# Antibody Fv variants against ribosomal protein bS20

The target is small ribosomal subunit protein bS20 from Bacteriovoracales.

Target sequence: MANHKSAKKRIRQTEKRRTNNRWKTTRVRTQVKALRGLIEEGKKDEALKLLPVVQGLMDKLAKSSAMKKASAGRKVSRLAAQVSRLS

Starting Fv, with heavy chain (HC) and light chain (LC) each numbered sequentially: VH: QVELVQSGAEVKKPGESLKISCKGSGYTFTSYSIGWVRQAPGKGLEWMGIIFPGFSDTRYSPSFQGQVTISADKSISTAYLQWSSLKASDTAMYYCARPKWDDFDYAYGYWGQGTLVTVSS VL: DIALTQPASVSGSPGQSITISCTGTSSDAGYDLYVSWYQQHPGKAPKLMIYEDNRASSGVSNRFSGSKSGNTASLTISGLQAEDEADYYCSSDDFVNDIAVFGGGTKLTVL

Predicted structure:
Amino acid sequence: MANHKSAKKRIRQTEKRRTNNRWKTTRVRTQVKALRGLIEEGKKDEALKLLPVVQGLMDKLAKSSAMKKASAGRKVSRLAAQVSRLS
Amino acid sequence: QVELVQSGAEVKKPGESLKISCKGSGYTFTSYSIGWVRQAPGKGLEWMGIIFPGFSDTRYSPSFQGQVTISADKSISTAYLQWSSLKASDTAMYYCARPKWDDFDYAYGYWGQGTLVTVSS
Amino acid sequence: DIALTQPASVSGSPGQSITISCTGTSSDAGYDLYVSWYQQHPGKAPKLMIYEDNRASSGVSNRFSGSKSGNTASLTISGLQAEDEADYYCSSDDFVNDIAVFGGGTKLTVL
């Protein structure tokens, strides 16, 4: 077992990492909600402008290891398909 | 037009195996996840887990990890929930559900009719 | 690791407004919870009423509205009617790990 001081440091580092991942995830979810709103309203031009923003945030989340790359790719692919089907 | 049709009610004894089904129609099966939800008699809804048929991938609630197996057969647009050895506490209504948007959405807009599983001596 | 707490029951009279709360407890959840609300009449499958905190599902009366403040989501039913008597569940998810959870449910009685 690590000494008391080393164990406290690991706990603090874990909580900071969780907090940073929370901020990244929150940003992605906010923009996905906004994009889904635009898709529901049929606003293709606005959705096309927002899609790369969502993709960039999703890629950053995957790069930080907060989310698996395959999962991030799946989510972006589904949103892109939904936007492409707007008239 | 989207429909989820589940297999019929089951009456089983403890220790028996069981596999129940959920057939999706009216949509592209591999484009949406299927979630499984348990409701014990007189109790609330419990999310059990999910399958992503287009990616052959599953996730389980921690409470159900190792308790059940979720699978799918894409060729017949069907998801499954199975037990290797039933317990009396598995007596419940089991629903399958499909999300509104896509396979990473958890707002379940479409539900099967439910499969009642009764496990008694 | 998300847990959602709802009151066991609420009641109201026809024509009144009532609110059902759903409070997230998250020792491990570190992100904004998006909440869905389901209505379930006896013997029936649940019906999605509200998703993404405040968006009405297709065909749902505007008497149903959702909101969220901090860790607490609220379903408000205005102009209460007899057919609103049902069980109501909130639900949320861990977007990163693809896990969902339901609250314990609230029985609404219309007096």

All structures here are computed, and the binding effects estimated from them have not been tested by experiment.

## 1. HC position 52

The mutation is F to W at HC position 52, in CDR-H2, where the phenylalanine has no consistent contact with the target. The predicted effect is positive, and this variant becomes the incumbent.

HC W52 lies against target R74. Its larger ring probably reaches an arginine that phenylalanine cannot cover, and an electron-rich indole suits a positively charged partner.

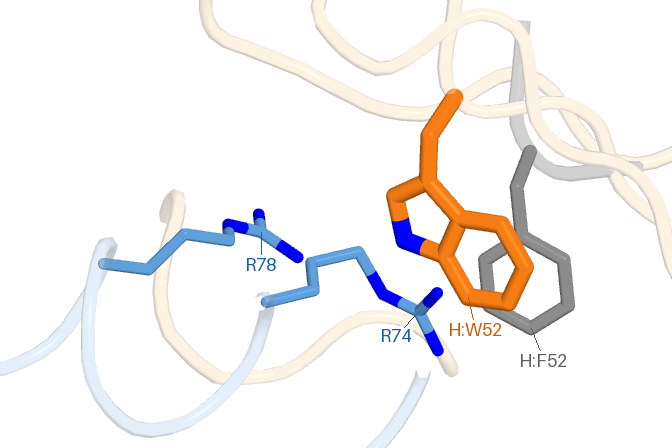
F to W at HC position 52 beside target R74 and R78, with the old side chain gray, the new one orange and target residues blue. These views use one predicted model apiece and draw its polar contacts as dashes; the text follows the consensus of the predictions, so the two can differ.

## 2. HC positions 102 and 105

CDR-H3 takes D to K at HC position 102 and D to L at HC position 105. HC D102 hydrogen-bonds with target R78 and Q82 and forms a salt bridge with R85, while HC D105 pairs with target R78. The variant ranks far lower than the incumbent.

The lysine still touches target Q82 but brings its positive charge near R85, and the leucine rests on target R36. Lost salt bridges and added repulsion are the likely causes, though the two mutations cannot be judged separately.

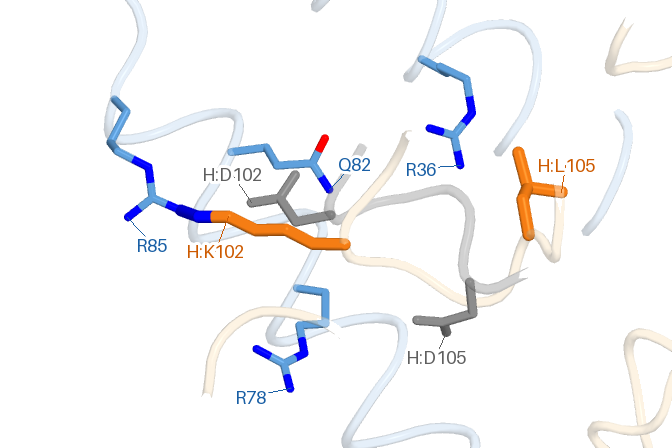
D to K at HC position 102 and D to L at HC position 105, with target R36, R78, Q82 and R85.

## 3. LC position 34

In CDR-L1, Y to W at LC position 34 replaces a ring that leans on target K33. This is predicted to be harmful.

The tryptophan keeps target K33 and also reaches R29 and R36, while HC F55 loses touch with target S77. The bulkier ring may disturb the fit elsewhere, but the contacts offer no clear explanation.

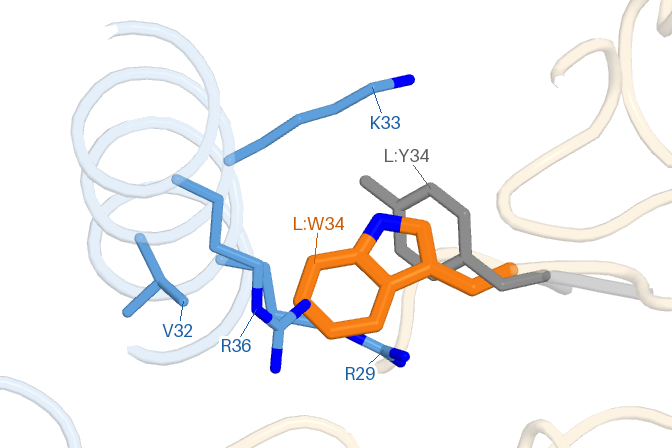
Y to W at LC position 34, with target R29, V32, K33 and R36.

## 4. HC positions 59 and 102

This variant combines R to Q at HC position 59 with D to Y at HC position 102. HC R59, in CDR-H2, hydrogen-bonds to target S71 but sits near the like charge of R74. HC D102 engages target R78, Q82 and R85. The result is a better predicted binder, and both mutations carry forward.

HC Q59 makes no stable contact. HC Y102 gives up the salt bridge, keeps a backbone hydrogen bond with target R78, and spreads across R36, I39, L79 and Q82. Relief of repulsion, added hydrophobic packing or both could account for the gain.

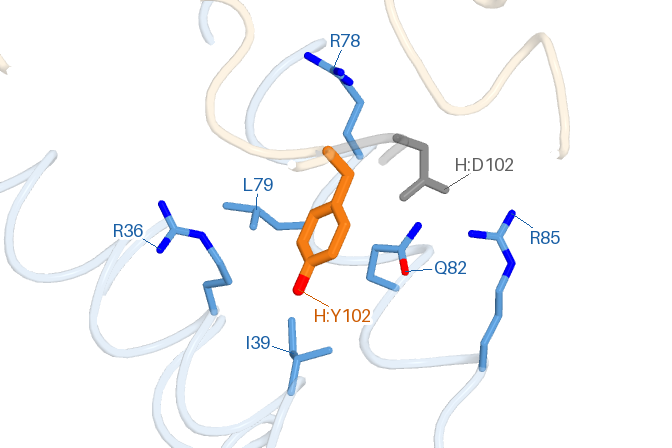
D to Y at HC position 102, with target R36, I39, R78, L79, Q82 and R85.

## 5. LC position 52

E to D at LC position 52 shortens a CDR-L2 acid that touches target K33 and forms a salt bridge with R36. The variant ranks lower.

Aspartate keeps both interactions and adds a backbone hydrogen bond with target K33. Elsewhere, hydrogen bonds to target E40 appear, while CDR-H3 loses some packing on target I39 and R36. These mixed changes do not readily explain the drop.

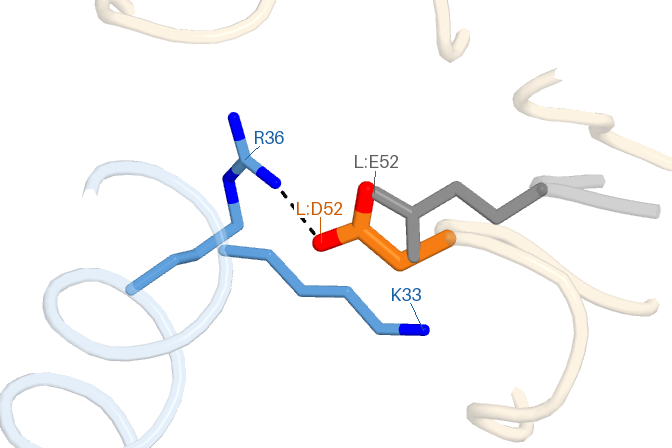
E to D at LC position 52, with target K33 and R36.

## 6. HC positions 102 and 105

The mutations are Y to D at HC position 102 and D to Y at HC position 105. HC Y102 contacts target R36, I39, R78, L79 and Q82, and HC D105 has a salt bridge with target R78. The swap is predicted to be deleterious.

The restored HC D102 touches only target R78, and HC Y105 finds no lasting partner. The aromatic and the acid appear not to be interchangeable along this loop, although either loss could dominate.

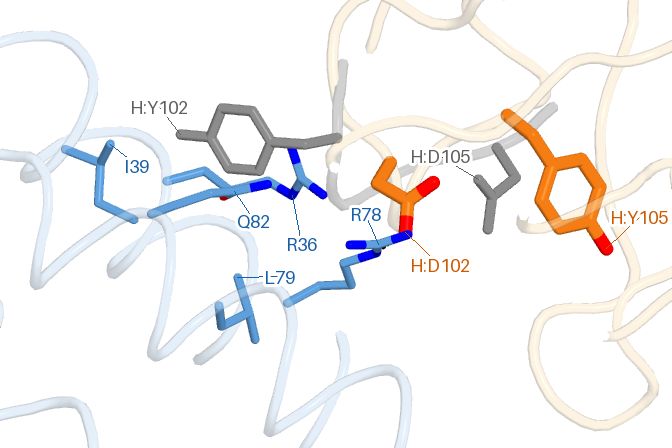
Y to D at HC position 102 and D to Y at HC position 105, with target R36, I39, R78, L79 and Q82.

## 7. HC position 32

Y to H at HC position 32 alters a CDR-H1 residue that only grazes target R78. The predicted effect is negative.

Histidine makes the same marginal contact. However, HC W101 leaves target R36 and E40, and HC Y102 leaves target I39, which suggests that the tyrosine helps hold CDR-H3 in place.

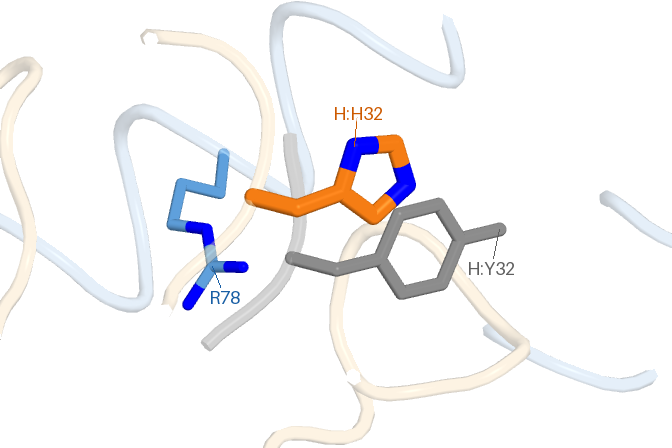
Y to H at HC position 32, with target R78.

## 8. HC position 101 and LC position 29

Here W to F at HC position 101 accompanies A to I at LC position 29. The CDR-H3 tryptophan rests against target R36 and E40, and the CDR-L1 alanine has no regular target contact. This variant is a poorer predicted binder than the incumbent.

Neither new residue engages the target consistently. The smaller ring may fall short of the helix, though an effect of isoleucine on the shape of CDR-L1 cannot be excluded.

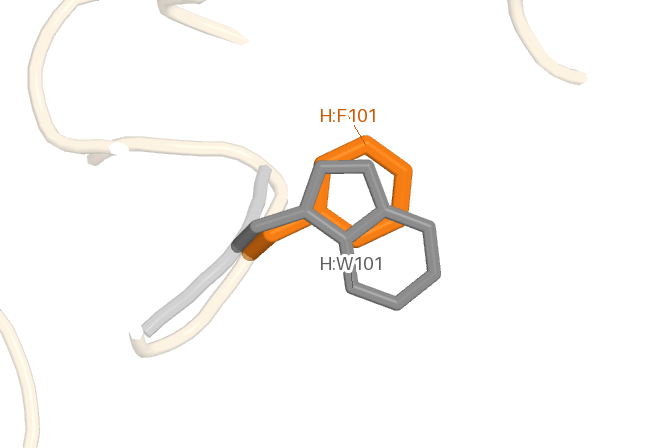
W to F at HC position 101, with the old binder overlaid on the new pose and no target residue near enough to draw.

## 9. HC position 52

W to Y at HC position 52 changes the ring that lies against target R74. The mutation is predicted to be strongly deleterious.

Tyrosine still touches target R74 and even adds a hydrogen bond to it, so the contacts alone do not explain so large a drop. Since tryptophan also outranks phenylalanine here, the broad indole surface is plausibly what matters.

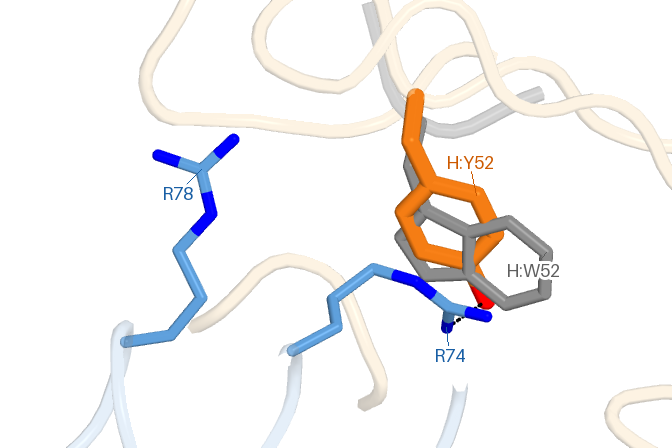
W to Y at HC position 52, with target R74 and R78.

## 10. HC position 55 and LC position 54

F to Y at HC position 55 is paired with N to K at LC position 54. HC F55, in CDR-H2, lies along target R74, S77 and R78, whereas LC N54, in CDR-L2, has no persistent contact. The pair is predicted to be beneficial, and the variant takes over as incumbent.

HC Y55 stays on target R74 and R78, and LC K54 remains unengaged. The pose shifts: HC D103 gains a salt bridge with target R78 and hydrogen bonds with R36 and Q82, while HC W101 leaves target R36 and E40 and HC Y102 leaves target I39. The new polar network may underlie the gain, but neither mutation can be credited alone.

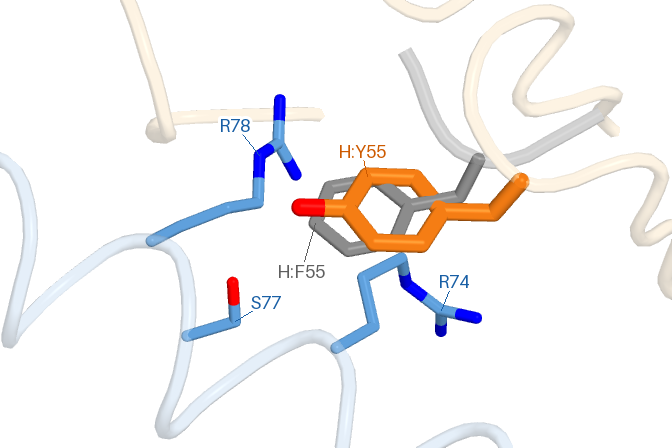
F to Y at HC position 55, with target R74, S77 and R78.

## 11. HC position 57 and LC position 93

The variant carries D to N at HC position 57 and D to A at LC position 93. HC D57, in CDR-H2, forms a salt bridge with target R74, and LC D93, in CDR-L3, has no stable contact in the incumbent. The predicted effect is strongly negative.

HC N57 offers target R74 only a neutral hydrogen bond, and HC D103 loses its bond to target Q82. Removing two acids probably weakens the expected attraction to this very basic target, and either removal may contribute.

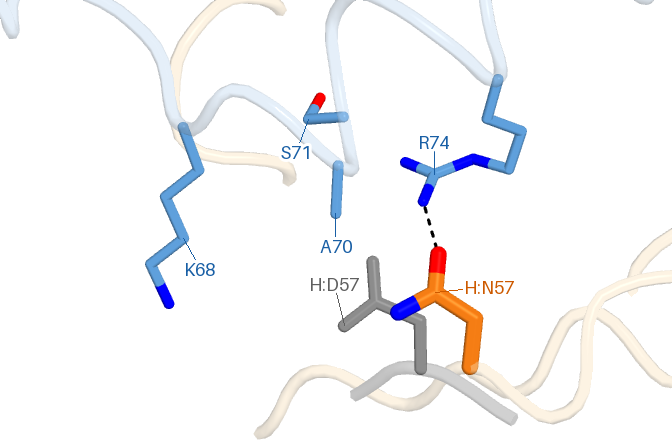
D to N at HC position 57, with target K68, A70, S71 and R74.

## 12. HC position 52 and LC position 95

W to Y at HC position 52 now comes with F to Y at LC position 95. HC W52 covers target R74. LC F95, in CDR-L3, nestles among target V28, R29, V32, M58, M67 and K75, with a backbone hydrogen bond to K75. The variant is a much poorer predicted binder.

HC Y52 hydrogen-bonds to target R74 and touches R78, while LC Y95 loses target R29 and M67. A hydroxyl may fit badly in this largely hydrophobic pocket, but variant 9 suggests that the HC mutation could explain the drop by itself.

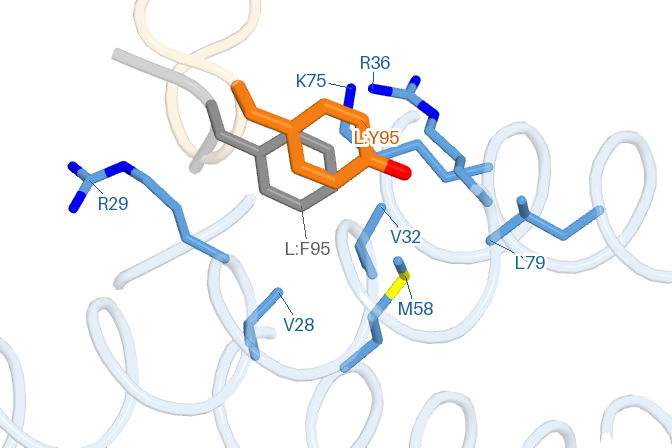
F to Y at LC position 95, with target V28, R29, V32, R36, M58, K75 and L79.

## 13. HC position 52 and LC position 96

The mutations are W to E at HC position 52 and V to M at LC position 96. The tryptophan sits on target R74, and the CDR-L3 valine touches target T25 and M67. Together they are predicted to be very harmful.

The modeled pose is too uncertain for new contacts to be assigned. Loss of the indole would fit the other results at HC position 52, even with an acid in its place, but the longer methionine may also play a part.

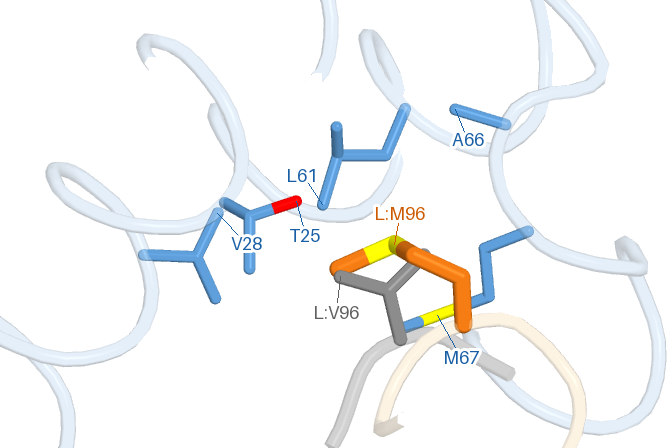
V to M at LC position 96, with target T25, V28, L61, A66 and M67.

## 14. HC position 104 and LC position 95

This variant has F to Q at HC position 104 and F to M at LC position 95. HC F104, in CDR-H3, leans on target R36, and LC F95 occupies the pocket around target V28, V32, M58 and M67. The combination ranks far lower.

HC Q104 stays on target R36 and adds a hydrogen bond. LC M95 retains target V28, R29 and K75 but loses V32, M58 and M67. Poorer filling of the pocket is a likely cause, although the HC mutation is not tested separately.

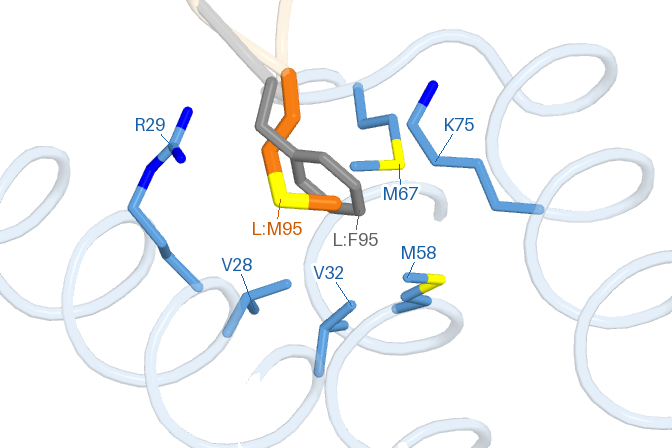
F to M at LC position 95, with target V28, R29, V32, M58, M67 and K75.

## 15. HC position 52

W to Y at HC position 52 is applied alone to the current incumbent, where the indole still rests on target R74. As in variant 9, the predicted effect is strongly negative.

Tyrosine touches target R74 and R78, but HC D103 loses its salt bridge with target R78 and its hydrogen bond to Q82, and LC Y34 leaves target K33. The larger ring again seems the better fit, and here it may also steady the wider interface.

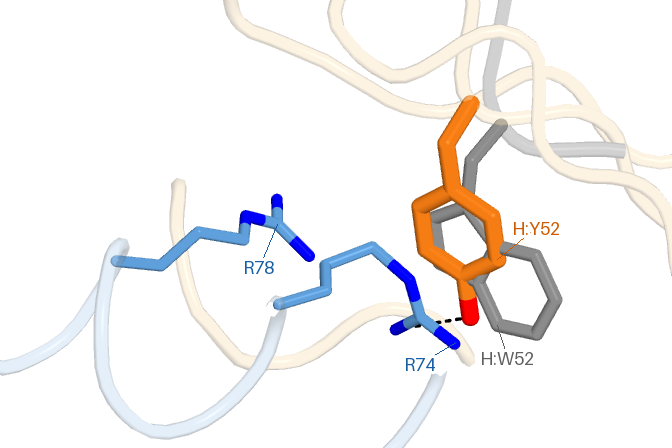
W to Y at HC position 52, beside target R74 and R78.

## 16. HC position 55 and LC position 34

Y to Q at HC position 55 is combined with Y to Q at LC position 34. The HC tyrosine lies on target R74 and R78, and the LC tyrosine on target K33. A much poorer predicted binder results.

HC Q55 keeps only target R74, and LC Q34 has no dependable contact. A flexible amide probably supports these long basic side chains less well than a flat ring does, though each position's share is unknown.

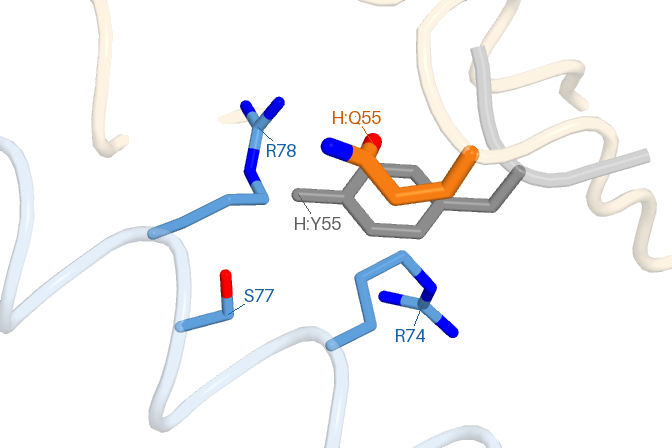
Y to Q at HC position 55, with target R74, S77 and R78.

## 17. LC position 95

The sole mutation is F to V at LC position 95, whose ring contacts target V28, R29, V32, M58, M67 and K75. It is predicted to be highly deleterious.

Valine reaches only target T25 and M67. The pose shifts, and HC D103 loses polar bonds to target R36, R78 and Q82, although HC W101 regains target R36 and E40. This isolated change suggests that the phenyl ring anchors the Fv in a pocket too deep for valine.

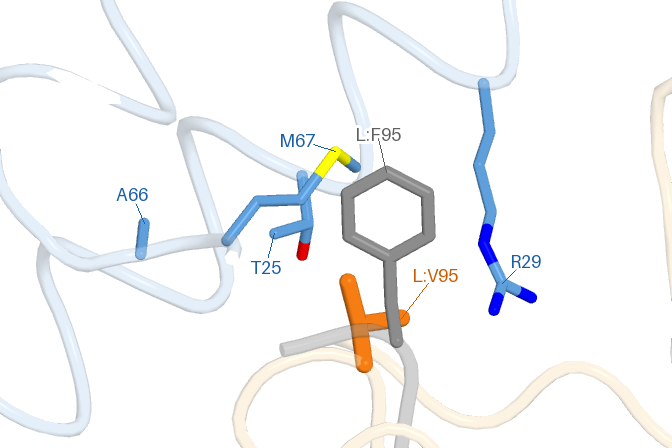
F to V at LC position 95, with the old binder overlaid on the new pose beside target T25, R29, A66 and M67.

## 18. HC position 55 and LC position 28

Y to N at HC position 55 comes with D to L at LC position 28. HC Y55 covers target R74 and R78, and LC D28, in CDR-L1, just brushes target R22. The variant ranks much lower than the incumbent.

LC L28 settles against target R22, but HC N55 makes no stable contact and HC D103 loses its salt bridge with target R78. Loss of the ring is a plausible cause, as in variant 16, though removing an acid may add to it.

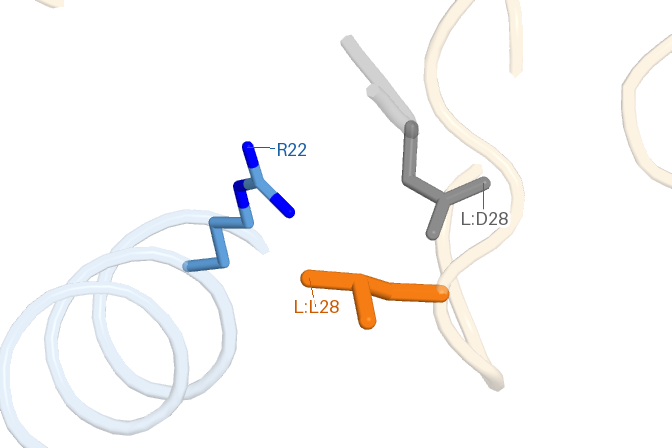
D to L at LC position 28, with the old binder overlaid on the new pose beside target R22.

## Final design and what the predictions favor

Variant 10 is the best overall and is a far better predicted binder than the starting Fv. Its HC carries F to W at position 52, F to Y at position 55, R to Q at position 59 and D to Y at position 102. Its LC carries N to K at position 54.

Final sequence: VH: QVELVQSGAEVKKPGESLKISCKGSGYTFTSYSIGWVRQAPGKGLEWMGIIWPGYSDTQYSPSFQGQVTISADKSISTAYLQWSSLKASDTAMYYCARPKWYDFDYAYGYWGQGTLVTVSS VL: DIALTQPASVSGSPGQSITISCTGTSSDAGYDLYVSWYQQHPGKAPKLMIYEDKRASSGVSNRFSGSKSGNTASLTISGLQAEDEADYYCSSDDFVNDIAVFGGGTKLTVL

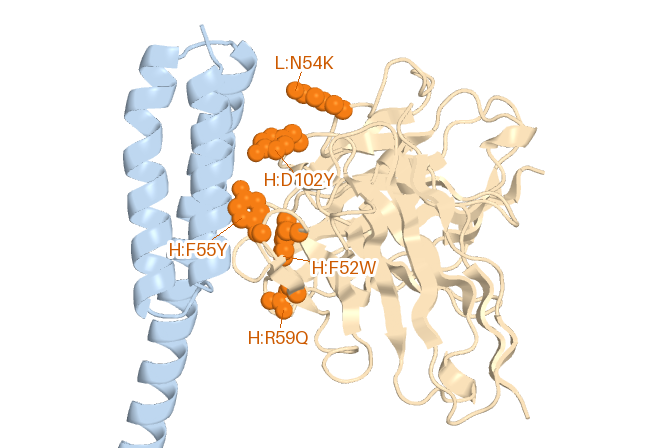
The whole final complex, with the target pale blue, the binder pale orange and side chains that differ from the start as orange spheres.

In this confidently modeled interface, the predictions favor aromatic rings and acids arranged around the target's basic helices. The clearest preferences, each supported by a single mutation, are tryptophan at HC position 52 against target R74 and phenylalanine at LC position 95 in the pocket of target V28, V32, M58 and M67. Single mutations also favor LC Y34 and LC E52, both at target K33, and HC Y32 at the edge of the interface.

Paired mutations give less direct support to tyrosine at HC position 55, over target R74 and R78, and at HC position 102, against target R78 and Q82. The same holds for the acids HC D57 and HC D105, which pair with target R74 and R78 respectively. The model adds salt bridges from HC D103 to target R36 and R78 and from LC D98 to target R74 and K75, with HC F104 resting on target R36 and LC V96 on target T25 and M67.

The predictions disfavor shrinking the aromatic anchors, replacing them with polar side chains, removing acids and placing positive charge beside the target's arginines. An added hydrogen bond or a wider spread of contacts is not enough by itself to improve predicted binding.